# Side-chain changes in a minibinder against a GRF-type domain-containing protein from Oryza

Target sequence: MASSQSDGSSSYSQHSSRSSIPYRVGPFDYQPAVMCDCRVKAARWISWSPDNPSRRYFKCRNAREGGCGFYAWYDGPTTTFIREVLNDLRDAVWSARREKEGLVLAIQEERM

Starting binder: DREERLVEFFAEQIVKITGDYDKKAARRIFRKLFSRLSSSTIKRIEDGIKEQGASSTFSSEATRSGLKNLFLEAARVFQ

The two are predicted to dock like this:
């Protein structure tokens, strides 16, 4: 039986592809299996929104291709304190990443 | 020093979550992260950990997974 693969292998598409905080877990990396209405194992995603940082949920893997609207939280809500800490740390990581990416772009512009 | 107490706490959490990450390296990464936060934010974090209890902070799988993912990305960014 052919196994599903994550689409996270597209590291050549953009300069920032290798430094993103993970937001998707492939089908082999979680149990038990959750199937969407398209009869495909759903992808498990990680939210990094201010309201739900680190909170995991399932979504139809094929939503862009006319799949279904399947959407379900895996994790319950977190406390306000933990949410604020995770948001602060996420923002610090994203800020540092943008700074690093800015340096890469400046070097590339210099070579053009 | 408040920032160093947080550095030690968060490095301990990462070692517990990962099982064997080098604690000195984890401290270095968290020092870099906390240097980007204001003193008032640092104070709120420490006060909240004290109020909630150290053993209750990052006690769920979701929050441990979230901290681990943030840390690993920070490690990549700061190398």
């Amino acid at each position: 039986m052919a196994s599903s693969q994550s689409d996270g292998s597209s590291s050549y598409s953009q300069h920032s592809s290798r430094s993103s905080i993970p937001y998707r877990v492939g089908p082999f990396d979680y149990q038990p299996a959750v199937m969407c209405d398209c009869r495909v194992k759903a992808a498990r995603w990680i939210s990094w929104s201010p309201d739900n940082p680190s909170r995991r949920y399932f979504k139809c893997r094929n939503a862009r291709e006319g799949g279904c609207g399947f959407y379900a939280w895996y994790d319950g809500p977190t406390t306000t304190f933990i949410r604020e800490v995770l948001n602060d740390l996420r923002d610090a990581v994203w800020s540092a990443r943008r700074e690093k990416e800015g340096l890469v772009l400046a070097i590339q512009e210099e070579r053009m | 020093d408040r920032e160093e107490r947080l550095v030690e706490f968060f490095a301990e959490q990462i070692v517990k979550i990962t099982g064997d990450y080098d604690k000195k390296a984890a401290r270095r990464i968290f020092r870099k992260l906390f240097s980007r936060l204001s003193s008032s934010t640092i104070k709120r974090i420490e006060d909240g950990i004290k109020e909630q209890g150290a053993s209750s902070t990052f006690s769920s799988e979701a929050t441990r997974s979230g901290l681990k993912n943030l840390f690993l990305e920070a490690a990549r960014v700061f190398q």

All structures and shifts in binding described here were computed, not measured.

## Round 1: R36Q/I49R

R36Q/I49R was tried, and predicted binding held steady against the starting design, which remained the reference. Binder Arg36 had lain against target Ala92 and Ala96, hydrogen-bonded to Ser95 and formed a salt bridge with Glu99. The shorter, uncharged glutamine only grazed this patch. Binder Arg49 kept isoleucine's contact with target Phe81. New packing elsewhere may have offset the losses.

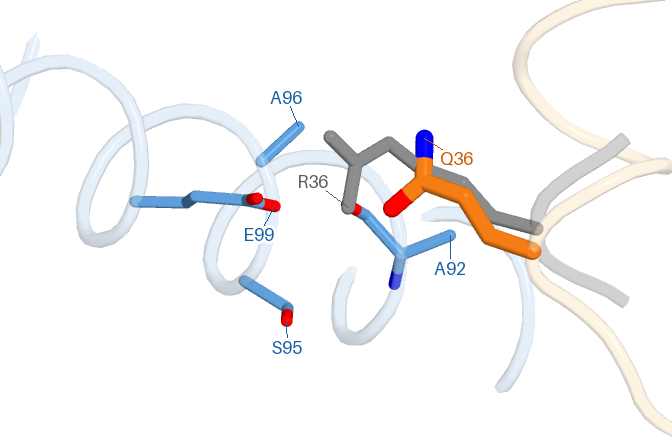
R36Q beside target Ala92, Ser95, Ala96 and Glu99, with the old side chain gray, the new one orange and target residues blue. In every panel, a dashed line is a polar contact in that particular model; a bond that most other predictions lack is treated as absent in the text.

## Round 2: Q52R/N69L

The Q52R/N69L substitutions were neutral for predicted affinity and were not kept. Both binder positions had been marginal contacts. Arg52 now hydrogen-bonded to target Thr79 and rested on Phe81, while Leu69 met target Trp48. Binder Phe10, however, lost target Leu89.

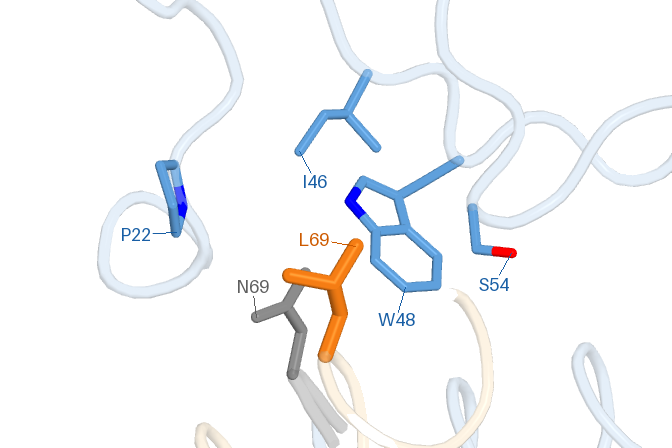
N69L with target Pro22, Ile46, Trp48 and Ser54.

## Round 3: L33K/Q52H

With L33K/Q52H, the modelled binder gripped the target far worse. Binder Leu33 had covered target Ala92 and Val93, whereas lysine kept only Val93. His52 settled on target Phe81, and binder Glu61 lost its salt bridge to target Arg56. Placing a charge on a nonpolar patch was a plausible cost, though the pair was not separated.

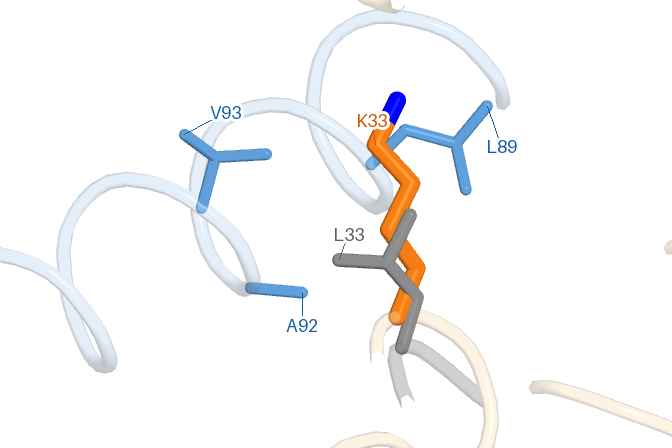
L33K with target Leu89, Ala92 and Val93.

## Round 4: F10W/F78Y

According to the model, F10W/F78Y left binding essentially unaffected, and the reference stood. Binder Trp10 lay on target Val85 and Leu89, and Tyr78 on target Ala96, as the phenylalanines had. The larger rings apparently fitted but found no new partners.

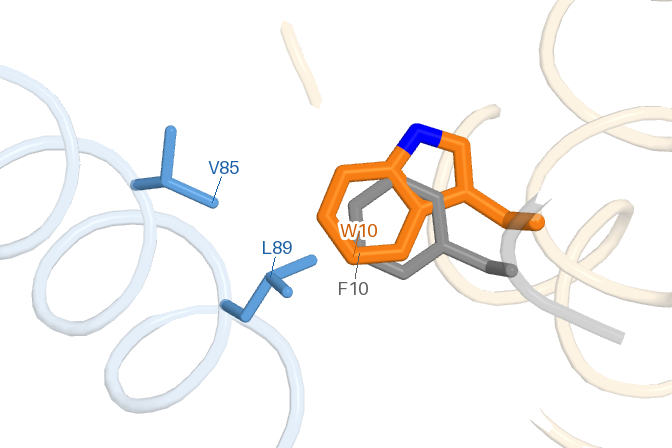
F10W with target Val85 and Leu89.

## Round 5: F34I/R76W

Introducing F34I/R76W left predicted affinity about the same, so neither was retained. Shrinking binder Phe34 removed its contact with target Leu89. Binder Trp76 added packing on target Arg18 and Ser20 and preserved the hydrogen bond to Lys100, which involved backbone. Loss and gain may have cancelled.

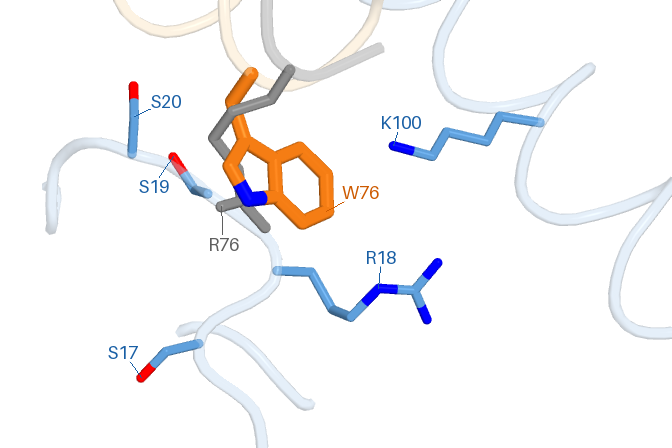
R76W with target Arg18, Ser20 and Lys100.

## Round 6: E73D/V77A

E73D/V77A was tried, and binding held steady in the model, leaving the reference in place. Binder Glu73 had touched target Ser20, Ile21 and Val93; aspartate instead hydrogen-bonded to Ser20 and paired with Arg97. Binder Ala77 gave up valine's packing on target Ala96 and Arg97 but made a backbone hydrogen bond to Lys100. Polar contacts seemed to compensate for lost packing.

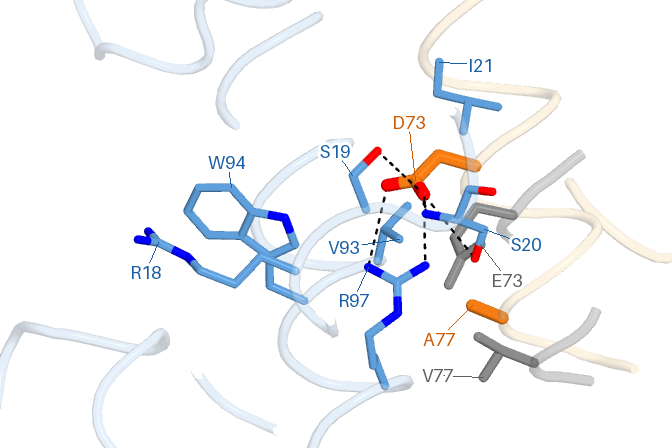
E73D/V77A with target Ser20, Ile21, Val93 and Arg97.

## Round 7: L72E/A75L

The L72E/A75L substitutions enhanced predicted affinity, and this design became the reference. Neither position, both in the binder's fourth helix, touched the target consistently before or after, and the salt bridge from binder Glu61 to target Arg56 disappeared. The contacts did not explain the gain. An effect on the helix itself was one possibility.

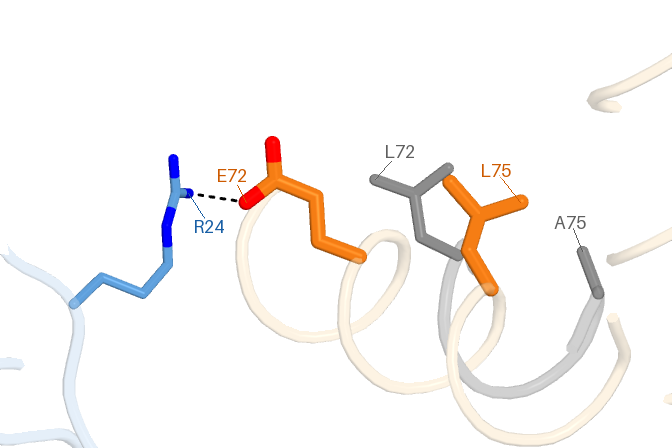
L72E/A75L with target Arg24.

## Round 8: I45Y/Q52L

With I45Y/Q52L, the binder was predicted to grip worse than the new reference. Binder Tyr45 kept isoleucine's contact with target Val85 and added a hydrogen bond to Asp88, while Leu52 touched target Ile82 instead of Phe81. Meanwhile, binder Leu37 and Thr41 lost target Asp88, and binder Thr63 lost target Thr78. The bulky ring may have displaced its neighbours, although Q52L could also have contributed.

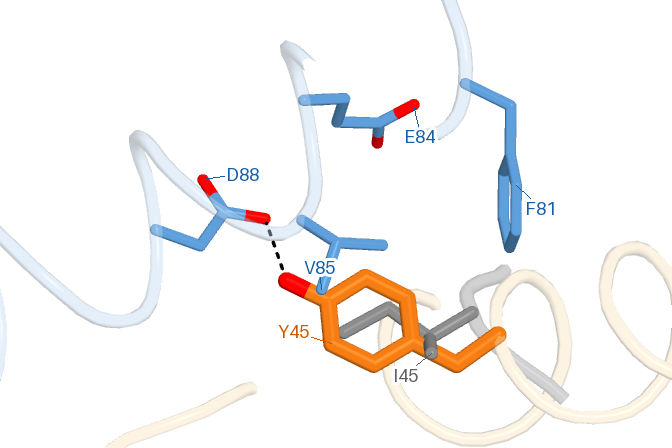
I45Y with target Phe81, Glu84, Val85 and Asp88.

## Round 9: I49R/A74D

According to the model, I49R/A74D decreased binding. Binder Arg49 hardly reached target Phe81, on which isoleucine had rested. Binder Asp74 pressed against target Val93, which alanine had only brushed. Burying a carboxylate against valine is generally costly, and I49R had been tolerated in round 1, so suspicion fell on Asp74, albeit in a different background.

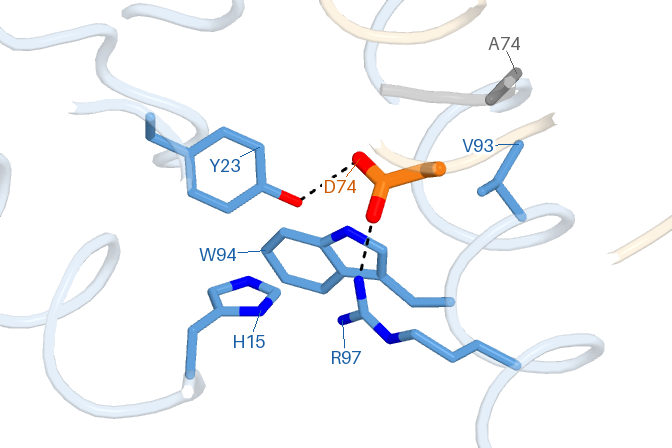
A74D with target Val93, Trp94 and Arg97.

## Round 10: L33N/E73D

Introducing L33N/E73D sharply decreased predicted affinity. In this reference, binder Leu33 covered target Leu89, Ala92 and Val93; the polar asparagine merely skimmed Ala92 and Ala96. Binder Asp73 kept the salt bridge that glutamate now made with target Arg97. Since E73D had been tolerated in round 6, losing leucine's hydrophobic cover was the likelier cause.

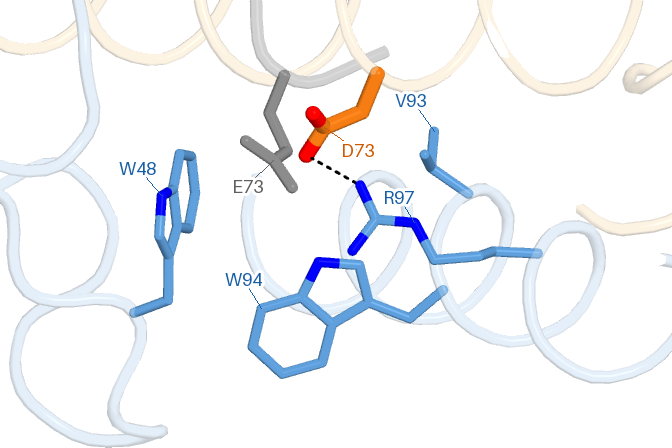
E73D with target Trp48, Val93, Trp94 and Arg97.

## Round 11: R44W/G48N

R44W/G48N was tried; computed binding held steady, and the pair was set aside. Binder Arg44 and Gly48 had scarcely touched target Phe81. Both replacements packed against it, and Trp44 also reached target Glu84, but binder Thr41 lost target Asp88. Extra bulk around Phe81 brought no evident benefit.

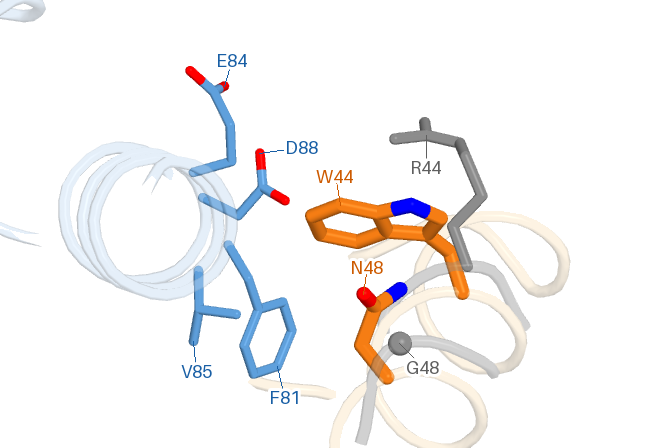
R44W/G48N with target Phe81, Glu84, Val85 and Asp88.

## Round 12: T18D/R31S

The T18D/R31S substitutions enhanced predicted affinity and joined L72E/A75L in the reference. Binder position 18, in a loop, and position 31, in the second helix, had no stable target contact in either form. The pair made the binder more negative and might have altered its fold subtly, but the contacts offered no explanation.

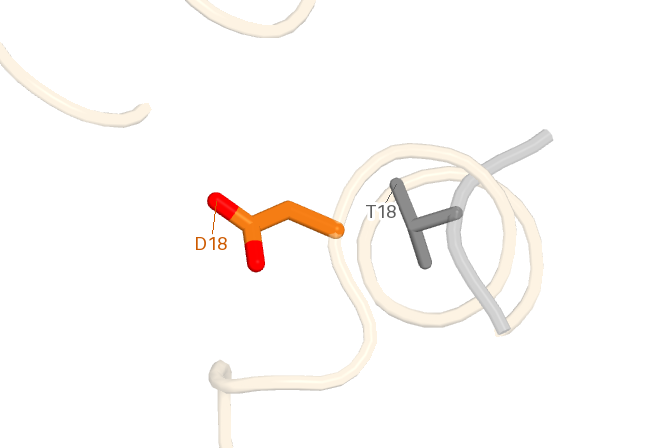
T18D, with no target residue near enough to be drawn.

## Round 13: L33Y/T41N

With L33Y/T41N, the modelled binder gripped worse than the updated reference. Binder Tyr33 retained target Leu89 and Val93 but lost Ala92, and Asn41 largely withdrew from target Asp88, where threonine had packed. Binder Phe10 also lost target Leu89. A flat ring may have fitted this patch less well than leucine, though T41N could have shared the blame.

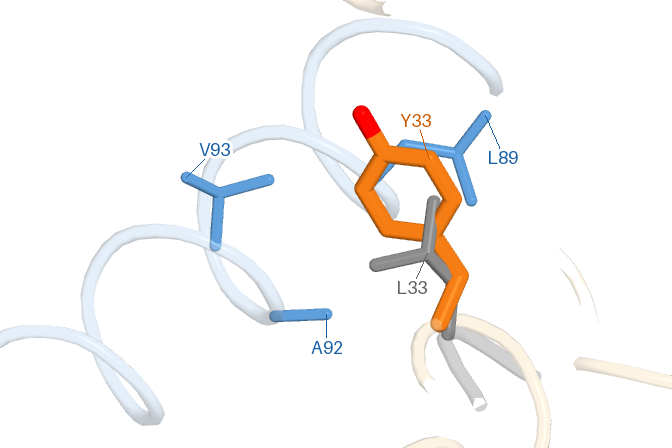
L33Y with target Leu89, Ala92 and Val93.

## Round 14: R36Q/E72L

According to the model, R36Q/E72L decreased binding. Binder Gln36 still contacted target Ala92, Ser95 and Ala96, but a hydrogen bond replaced the salt bridge to Glu99. Position 72 remained out of contact, while neighbouring Glu73 lost its salt bridge to target Arg97. R36Q had been tolerated in round 1, so undoing L72E may have mattered, but neither change was isolated.

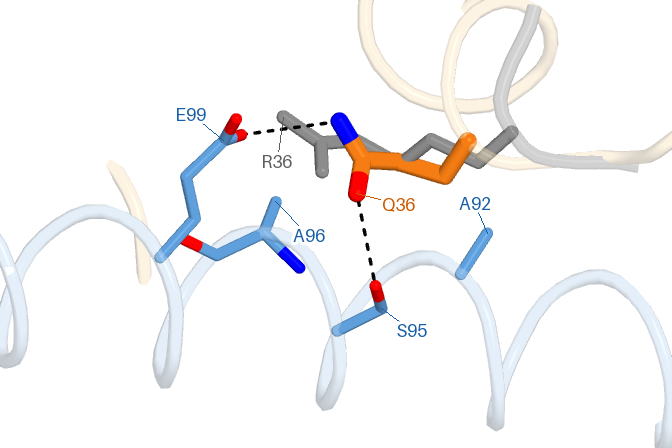
R36Q with target Ala92, Ser95, Ala96 and Glu99.

## Round 15: E73H/V77I

Introducing E73H/V77I left predicted affinity roughly unchanged, and the reference stayed. Binder Glu73 had lain on target Trp48 and Trp94 while pairing with Arg97; histidine kept only Trp48. Binder Ile77 lost target Ala96 but retained Val93, Arg97 and the backbone hydrogen bond to Lys100. The Arg97 salt bridge thus appeared dispensable.

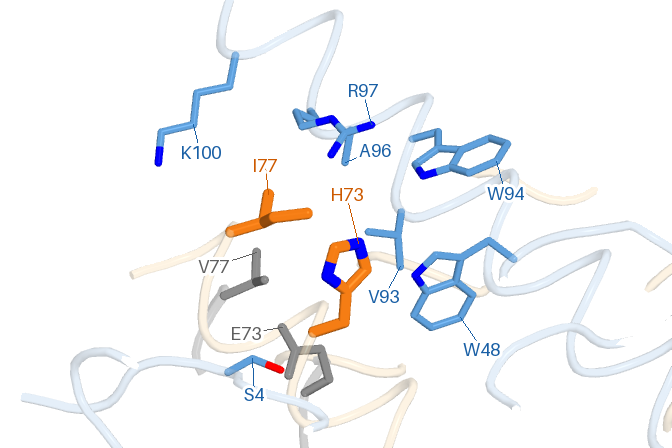
E73H/V77I with target Trp48, Val93, Trp94, Ala96, Arg97 and Lys100.

## Round 16: Y21F/E73I

Y21F/E73I was tried, and predicted binding held steady, so it was not adopted. Binder loop position 21 made no lasting target contact with either ring. Binder Ile73 packed on target Trp48 and Trp94 as glutamate had, without the salt bridge, again suggesting that this position did not need a charge.

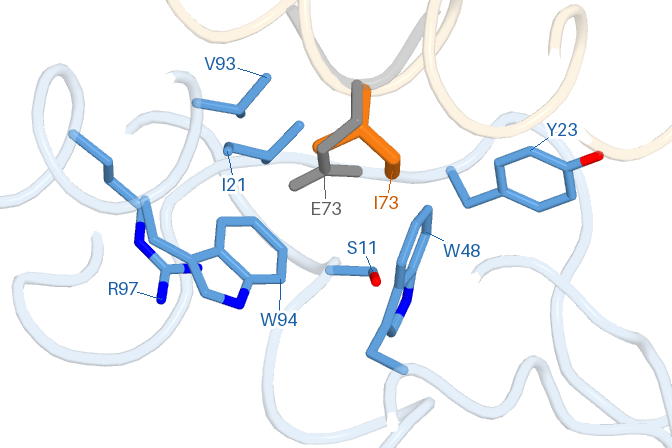
E73I with target Trp48, Trp94 and Arg97.

## What the predictions favor

The best design came from round 12 and carried T18D/R31S/L72E/A75L. It was predicted to bind far better than the start, with a confidently modelled interface, although none of these changes made steady contact with the target.

Final binder: DREERLVEFFAEQIVKIDGDYDKKAARRIFSKLFSRLSSSTIKRIEDGIKEQGASSTFSSEATRSGLKNLFEEALRVFQ

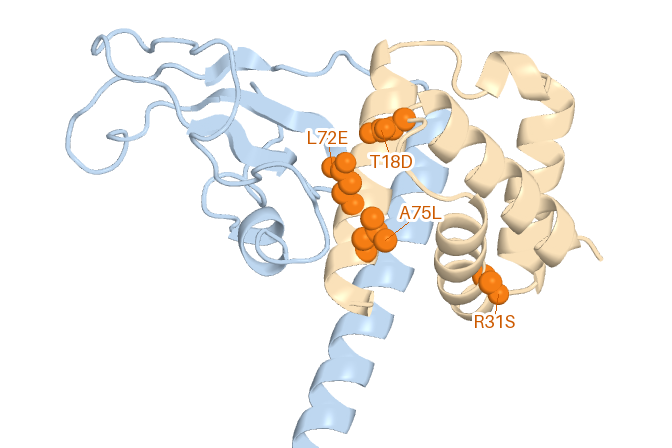
The whole final complex, with the target pale blue, the binder pale orange and side chains that differ from the start as orange spheres.

The predictions favored hydrophobic cover along the target helix from Phe81 to Ala96. Binder Ile49 covered target Phe81, Phe58 covered Ile82, and Phe10 and Ile45 covered Val85. Binder Phe10, Leu33, Phe34 and Leu70 surrounded target Leu89, with Leu70 also reaching Trp48 and Leu86, while binder Val77 and Phe78 lay on target Ala96. Leucine looked best at position 33, since every design replacing it fared worse.

Polar contacts bordered this core. Binder Arg36 paired with target Glu99, binder Arg44 with target Asp88, and binder residues 66, 69 and 70 hydrogen-bonded to target Ser54. Position 73 tolerated acidic, aromatic and aliphatic side chains, and positions 10 and 78 accepted larger rings.

Because changes came in pairs, the cautions are inferences. The predictions favored avoiding charged, polar or bulky replacements for binder Leu33, an acid at 74 against target Val93, and a large ring at 45. They also favored keeping Asp18, Ser31, Glu72 and Leu75, which accompanied the gains from outside the interface.